# A nanobody against a Pseudomonas DUF2945 protein

A binder must solve several chemical problems at once on this face of a DUF2945 domain-containing protein from an unclassified Pseudomonas. Greasy methionine, phenylalanine and leucine side chains lie among arginines, histidines, a lysine and an aspartate, so covering the nonpolar surface also means accommodating charged and polar groups. Every structure and outcome here is a computed view of the interface, not a laboratory measurement.

Target sequence: MAHAFKVGDHVRWNSDVGHVVGVVTKVHIKDTEFMGRHRPASKDAPQYEVKSDKTGHLALHKEEALEKVRA

Starting nanobody: QVQLQESGGGLVAAGGSLRLSCAASGNVSRILIYGWYRQAPGKERELVASIDSDGDTVYADSVKGRFTISRDNAKNTVYLAMASLKPEDTAVYYCAAAYDADYSGDNTDSDFEIYWGQGTQVTVSS

Predicted structure:
């Protein structure tokens, strides 16, 4: 069992403007780079790219920051 | 939230120089990393350079030795000094910020939001 969310899942997370709802666009289960910097990721600690439904704004979150919501 | 505003783009001859600026406003104390990206027509947006709060820099191989990223914390401004410009540097250049999104208080550096400026065109004529 590698990770709780997959591409296409609808999720909720916190932002400056409160809770936002969006979709998982990428799941990183291996170390990745952002702005040229290594970000640890594994099957047990994946990194998720998410996109806000309302604004299209991208965020990168650990699994614990996300909650699955009804599609 | 933060806003990013680029300036300094334009038309320049090959071999020439430009300096781009990106002024940040809003809750700037939460910005972890500033970056410059570029996007040429028909290509994906690519990282050019980034600088973190400790002053550590990263550059794309294609610009190493020609471009320098720097920041002025008093002005909340990041710069990209571009020298020895080539036609292949032609692109829209975007300022980007990695914004601390850890609202739970656990204070891990794994949660962030990505903010973008509107872009500034750099055109290098051959």
């Amino acid at each position: 069992m590698a990770h709780a969310f997959k591409v296409g899942d609808h999720v909720r997370w916190n932002s400056d403007v409160g809770h936002v709802v969006g979709v998982v666009t990428k799941v990183h289960i291996k170390d990745t780079e952002f702005m040229g910097r290594h970000r640890p990721a594994s099957k047990d600690a994946p990194q998720y790219e998410v996109k806000s439904d309302k604004t299209g704004h991208l965020a990168l979150h650990k699994e614990e920051a996300l909650e699955k919501v009804r599609a | 939230q933060v806003q990013l505003q680029e300036s300094g783009g334009g038309l320049v001859a090959a071999g020439g120089s430009l300096r781009l600026s990106c002024a940040a406003s809003g809750n700037v104390s939460r910005i972890l990393i500033y970056g410059w990206y570029r996007q040429a027509p028909g290509k994906e947006r690519e990282l050019v350079a980034s600088i973190d709060s400790d002053g550590d820099t990263v550059y794309a191989d294609s610009v190493k030795g020609r471009f320098t990223i720097s920041r002025d914390n008093a002005k909340n401004t990041v710069y990209l000094a571009m020298a020895s410009l080539k036609p292949e540097d032609t692109a829209v250049y975007y300022c980007a910020a990695a914004y601390d999104a850890d609202y739970s208080g656990d204070n891990t550096d794994s949660d962030f939001e990505i903010y973008w400026g509107q872009g500034t065109q750099v055109t290098v004529s051959s």

Numbering is sequential along each chain, without an antibody scheme. Target residues are identified as such, and all others belong to the nanobody. Each design is compared with the parent sequence, the best found up to that point.

Design 1. S50→D + Y115→F changes a CDR2 serine that hydrogen-bonds to target R37 and the backbone of target M35, and a CDR3 tyrosine resting on target H57. The predicted verdict on binding is strongly unfavorable. No reliable complex emerges. Aspartate cannot donate a hydrogen bond as serine does, which may matter, but the mutations cannot be judged separately.

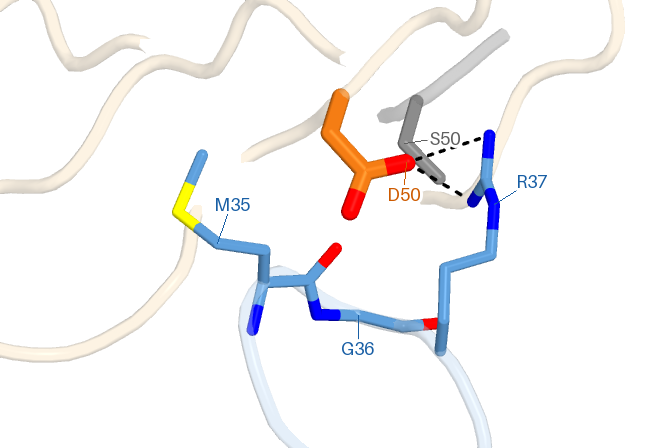
S50→D beside target M35, G36 and R37, with the old side chain gray, the new one orange and the target blue. Each close-up shows one of several predicted models, with close polar atoms joined by dashes; only those that persist from model to model count as bonds in the text.

Design 2. F112→P replaces a CDR3 ring lying against target F34, R39 and L60, at a position whose backbone pairs with that of target L60. Our model suggests that the mutation hinders recognition, and the binding mode becomes uncertain. Proline lacks both the aromatic surface and the backbone NH, so packing and pairing probably suffer together.

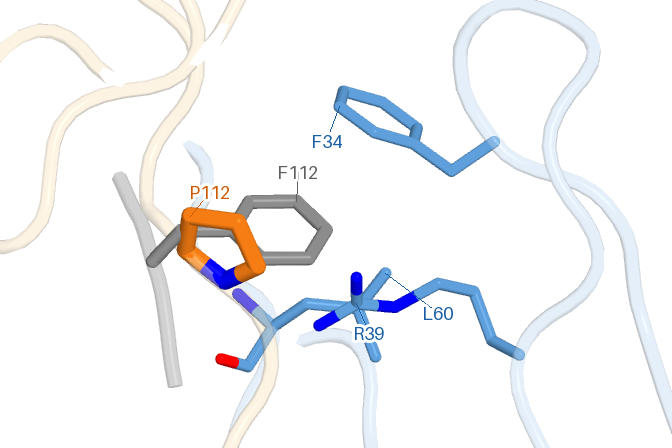
F112→P, overlaid on the parent pose, with target F34, R39 and L60.

Design 3. S50→Q + T108→D alters the serine beside target M35 and R37, and a CDR3 threonine hydrogen-bonded to target K62. Adding these mutations is expected to weaken binding. The nanobody has no dependable placement. Glutamine may be too long for the serine's niche, although D108 could also be responsible.

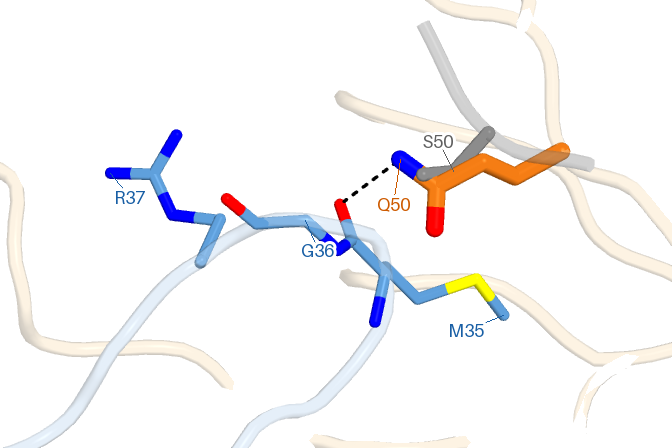
S50→Q near target M35, G36 and R37.

Design 4. E113→S removes a CDR3 carboxylate that sits near the like charge of target D16. Predicted affinity is reduced, and no convincing pose is found. Relieving repulsion would ordinarily help, so the parent's contacts do not explain this result.

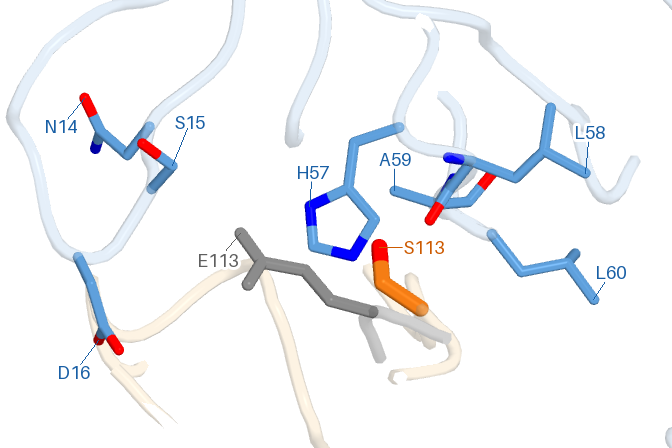
E113→S, overlaid on the parent pose, with target residues including D16 and H57.

Design 5. G35→D + E113→L changes a CDR1 glycine that grazes target M35, together with the glutamate near target D16. Following these mutations, modelled binding is greatly reduced. The complex is again poorly defined. A carboxylate may be hard to fit beside the methionine, though losing E113 could contribute, as in design 4.

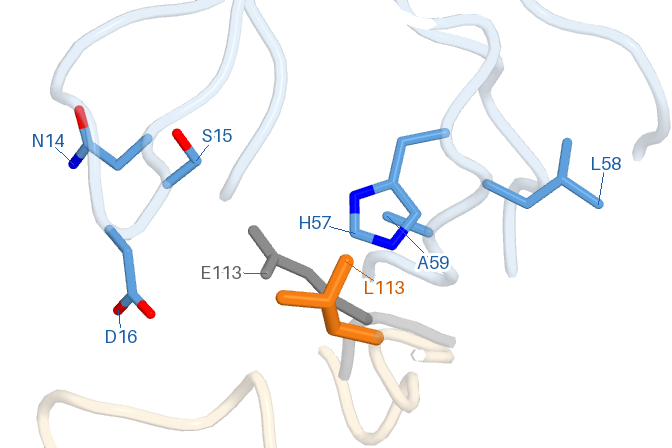
E113→L, overlaid on the parent pose, with target residues including D16, H57 and L58.

Design 6. D109→T replaces a CDR3 aspartate whose backbone hydrogen-bonds to target R39. As for predicted binding, it is essentially unaffected, and the parent is kept. Threonine only brushes target R39 and K62, while I114 gains packing on target L58. The small loss and gain may offset each other.

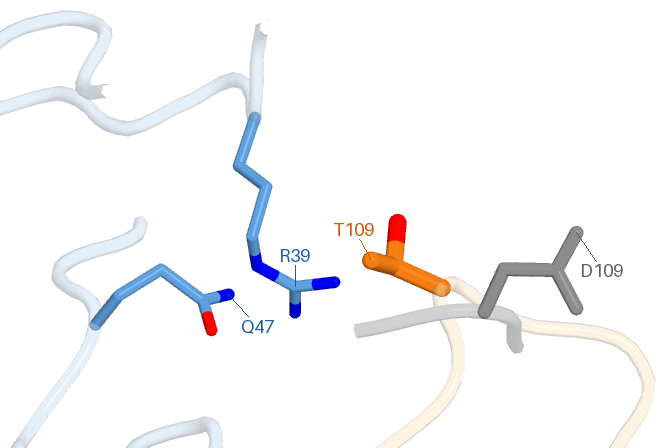
D109→T with target R39 and Q47.

Design 7. A101→L + S110→L enlarges two CDR3 residues with marginal contacts, the alanine near target H61 and the serine near a patch that includes target R39 and K62. The computed verdict is favorable, and this becomes the parent sequence. L101 packs on target S15 and H61, while L110 covers target P40 and makes a backbone hydrogen bond to target R39. E113 now hydrogen-bonds to target H57, though some contacts lapse, including the bond from T108 to target K62. The leucines plausibly fill underused space, but their separate contributions are unknown.

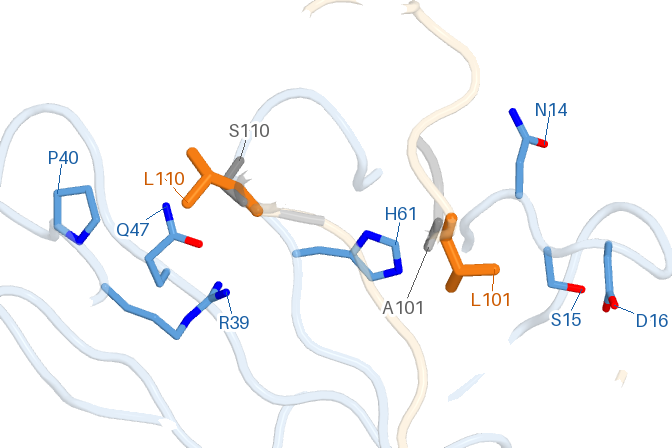
A101→L + S110→L with target residues including S15, R39, P40 and H61.

Design 8. I33→F + Y34→M changes neighbors in CDR1, where the isoleucine lies against target M35 and R37 and the tyrosine scarcely reaches target M35. Our model suggests that the pair enhances recognition, and both mutations are carried forward. F33 keeps the old contacts and, in this structure, extends to target R39, while M34 stays peripheral. A broad ring suits methionine and arginine side chains, making F33 the likelier contributor, though it is not tested alone.

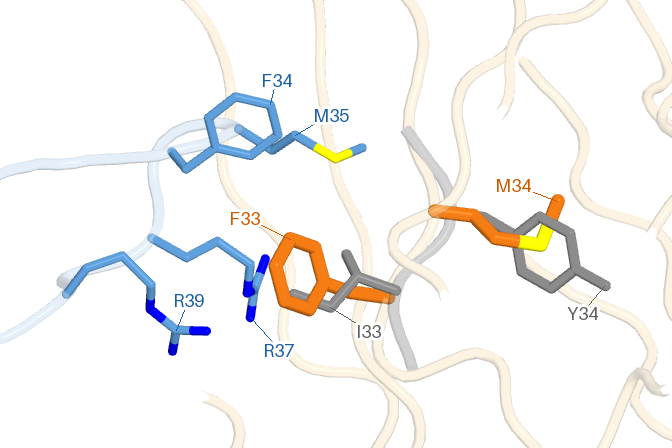
I33→F + Y34→M beside target F34, M35, R37 and R39.

Design 9. Y103→R + I114→V alters two CDR3 residues. The tyrosine packs on target N14 and S15 and hydrogen-bonds to target D16, while the isoleucine touches target F34 and pairs with the backbone of target L58. Adding these mutations should leave predicted binding about the same, so the parent stands. R103 forms a salt bridge with target D16, and V114 preserves the pairing while packing on target F34 and L58. The new charge pair may merely compensate for the lost ring.

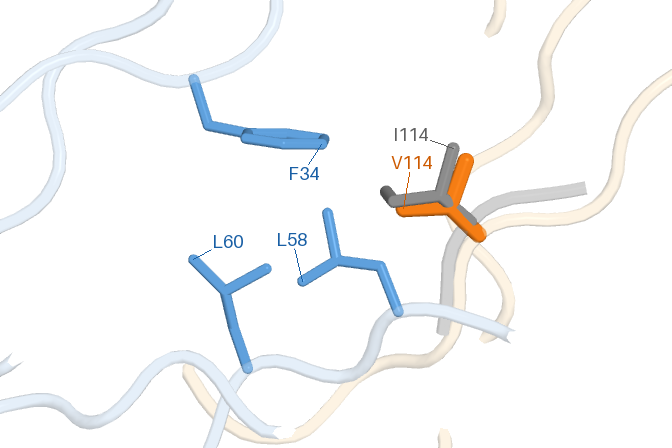
I114→V with target F34, L58 and L60.

Design 10. I51→Y + A98→Y puts large rings at CDR2 and CDR3 positions that lightly touch target R37 and M35, respectively. Computed affinity is sharply reduced. Y51 remains marginal, while Y98 packs on target F34, M35 and R39 and hydrogen-bonds to the last. However, F112 loses target R39 and E113 loses target H57. The added bulk may displace useful contacts, or Y51 may disturb the nanobody's own fold.

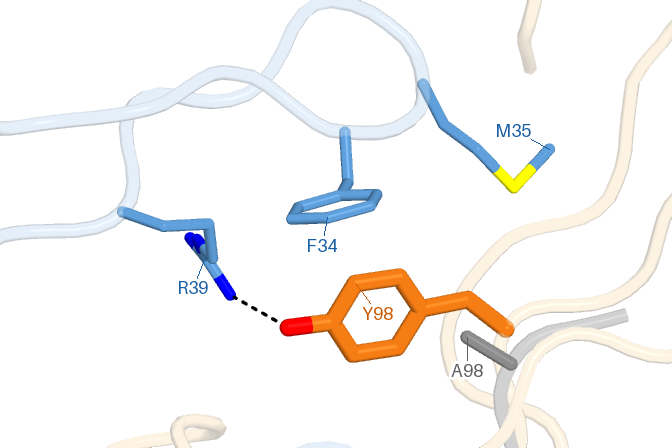
A98→Y against target F34, M35 and R39.

Design 11. F112→Y adds a hydroxyl to the ring that lies on target F34, R39 and L60. Following this mutation, predicted binding is enhanced, and Y112 enters the parent sequence. The packing and the backbone pairing with target L60 persist, so the immediate contacts do not explain the gain. Later structures show Y112 hydrogen-bonded to target R39, suggesting that a polar tip suits this partly charged patch.

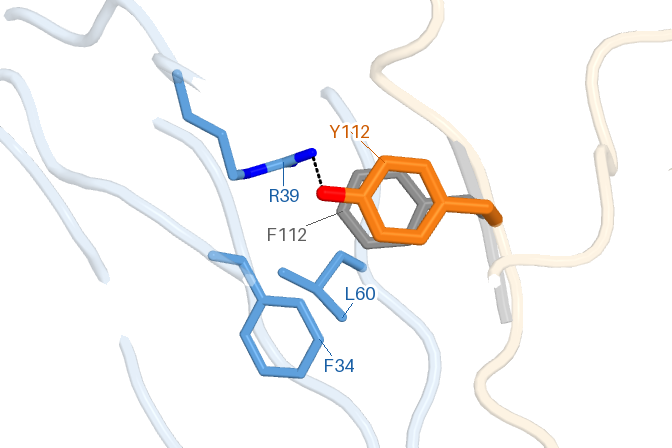
F112→Y with target F34, R39 and L60.

Design 12. D109→N substitutes an amide for a carboxylate that by now hardly touches target R39. In the model, binding improves, and N109 is retained. Asparagine is equally peripheral, and D111 loses some packing on target K62, so the contacts offer no explanation. Since threonine was neutral in an earlier parent, removing the charge is not by itself a sufficient account.

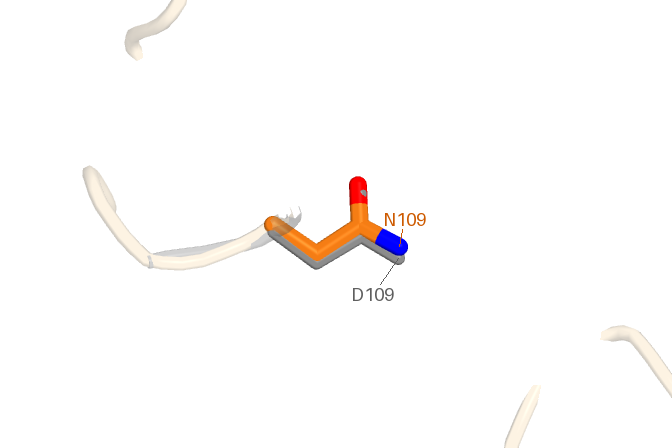
D109→N, with no target residue close enough to be drawn.

Design 13. F33→V + L110→D changes the ring on target M35 and R37, and the leucine on target R39, P40 and K62. The predicted verdict is strongly unfavorable. V33 no longer reaches target R37. D110 gains a salt bridge with target R39 but leaves target P40, and both D106 and T108 lose their bonds to target K62. The new charge pair apparently cannot repay these combined losses.

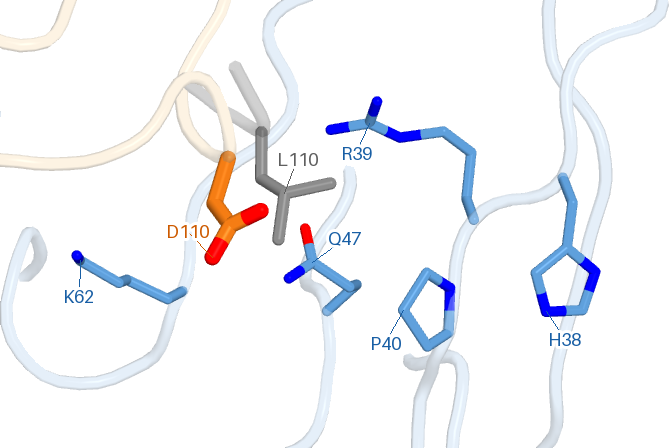
L110→D with target residues including R39, P40 and K62.

Design 14. D111→E lengthens a CDR3 side chain that hydrogen-bonds to target H61 and engages target K62 through both its backbone and a salt bridge. Our model suggests that this hinders recognition. Glutamate keeps the hydrogen bonds but not the salt bridge, and T108 and L110 also lose contact with target K62. The extra methylene probably misplaces the charge and shifts the loop.

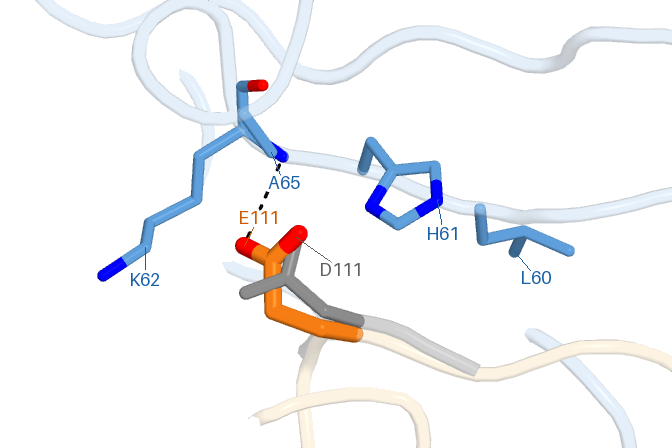
D111→E with target L60, H61, K62 and A65.

Design 15. Y112→A + I114→L changes the residues paired with the backbones of target L60 and L58. The tyrosine also bonds to target R39, and the isoleucine packs on target F34, L58 and L60. Adding these mutations is expected to make binding much weaker. No trustworthy pose remains. Both replacements could still pair through their backbones, so side-chain fit is the likely problem, with the lost ring the main suspect.

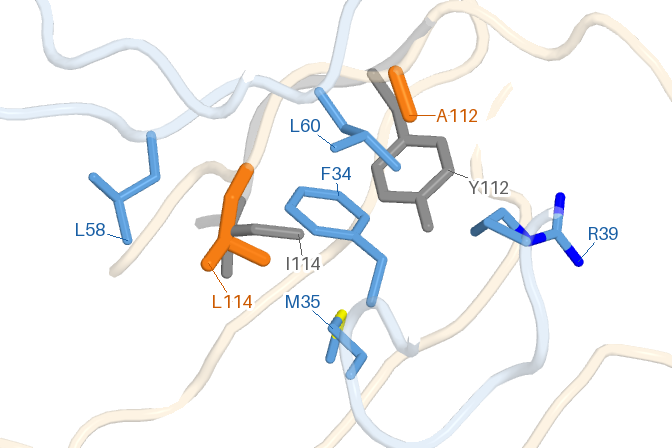
Y112→A + I114→L with target F34, M35, R39, L58 and L60.

Design 16. S50→K replaces the small serine hydrogen-bonded to target M35 and R37. Predicted affinity is greatly reduced, and the nanobody cannot be placed with confidence. Lysine brings length and a positive charge next to an arginine. With designs 1 and 3, this suggests that the niche needs a small, neutral hydroxyl side chain.

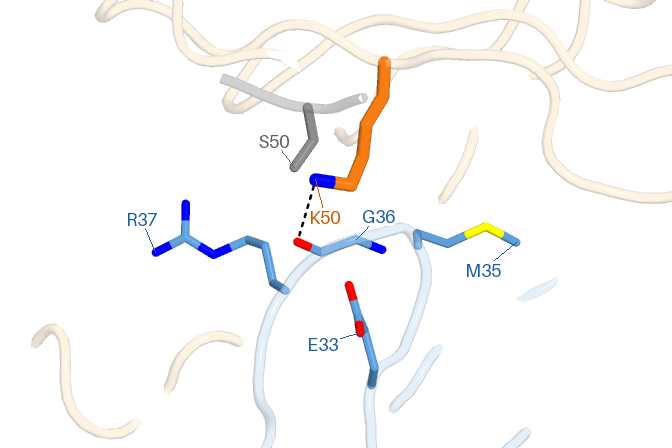
S50→K with target E33, M35, G36 and R37.

Design 17. D52→E extends a CDR2 aspartate that packs on target R37 and forms a salt bridge with it. Following this mutation, computed binding is much reduced. The salt bridge survives and some packing appears elsewhere, but T108 and L110 lose hydrogen bonds to target K62 and R39, respectively. The longer side chain may shift the whole nanobody, although the contacts only partly explain so large a loss.

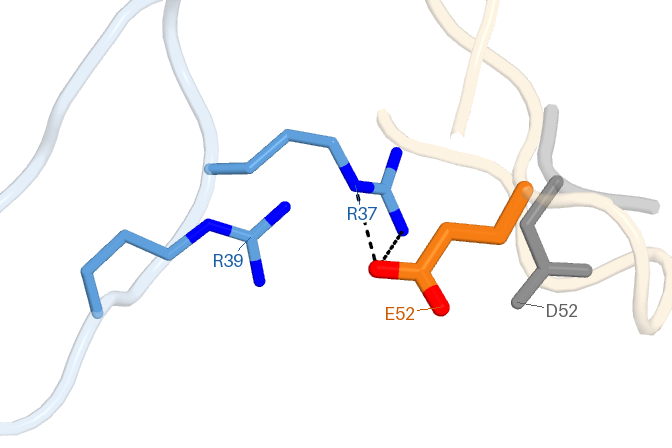
D52→E with target R37 and R39.

The best sequence is design 12, carrying I33→F + Y34→M + A101→L + D109→N + S110→L + F112→Y. It is predicted to bind far better than the starting nanobody, with a confidently modelled interface.

Final nanobody: QVQLQESGGGLVAAGGSLRLSCAASGNVSRILFMGWYRQAPGKERELVASIDSDGDTVYADSVKGRFTISRDNAKNTVYLAMASLKPEDTAVYYCAAAYDLDYSGDNTNLDYEIYWGQGTQVTVSS

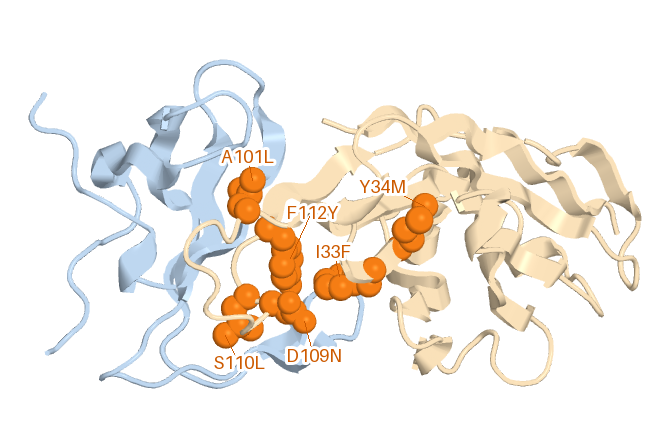
The final complex, with the target pale blue, the nanobody pale orange and the mutated side chains as orange spheres.

The predictions favor a binder that surrounds target M35 and R37 with a ring at position 33, a small serine at 50 and a short aspartate at 52, supported by framework Y37 and L47. In CDR3, they favor backbone pairing with target L60 and L58, carried by an aromatic residue at 112, preferably tyrosine, and a β-branched nonpolar residue at 114. Aspartate at 111 suits target H61 and K62, and glutamate at 113, which meets target H57, is worth keeping. Leucines at 101 and 110 are favored as a pair, covering target H61 and P40, while peripheral position 109 does best with asparagine among the residues tried.

The predictions argue against longer or charged residues at 50, glutamate at 52 or 111, loss of the ring at 112, and added bulk at 51 and 98 together. Although this surface offers several charged partners, the designs that introduce a new salt bridge at the expense of packing show no predicted gain.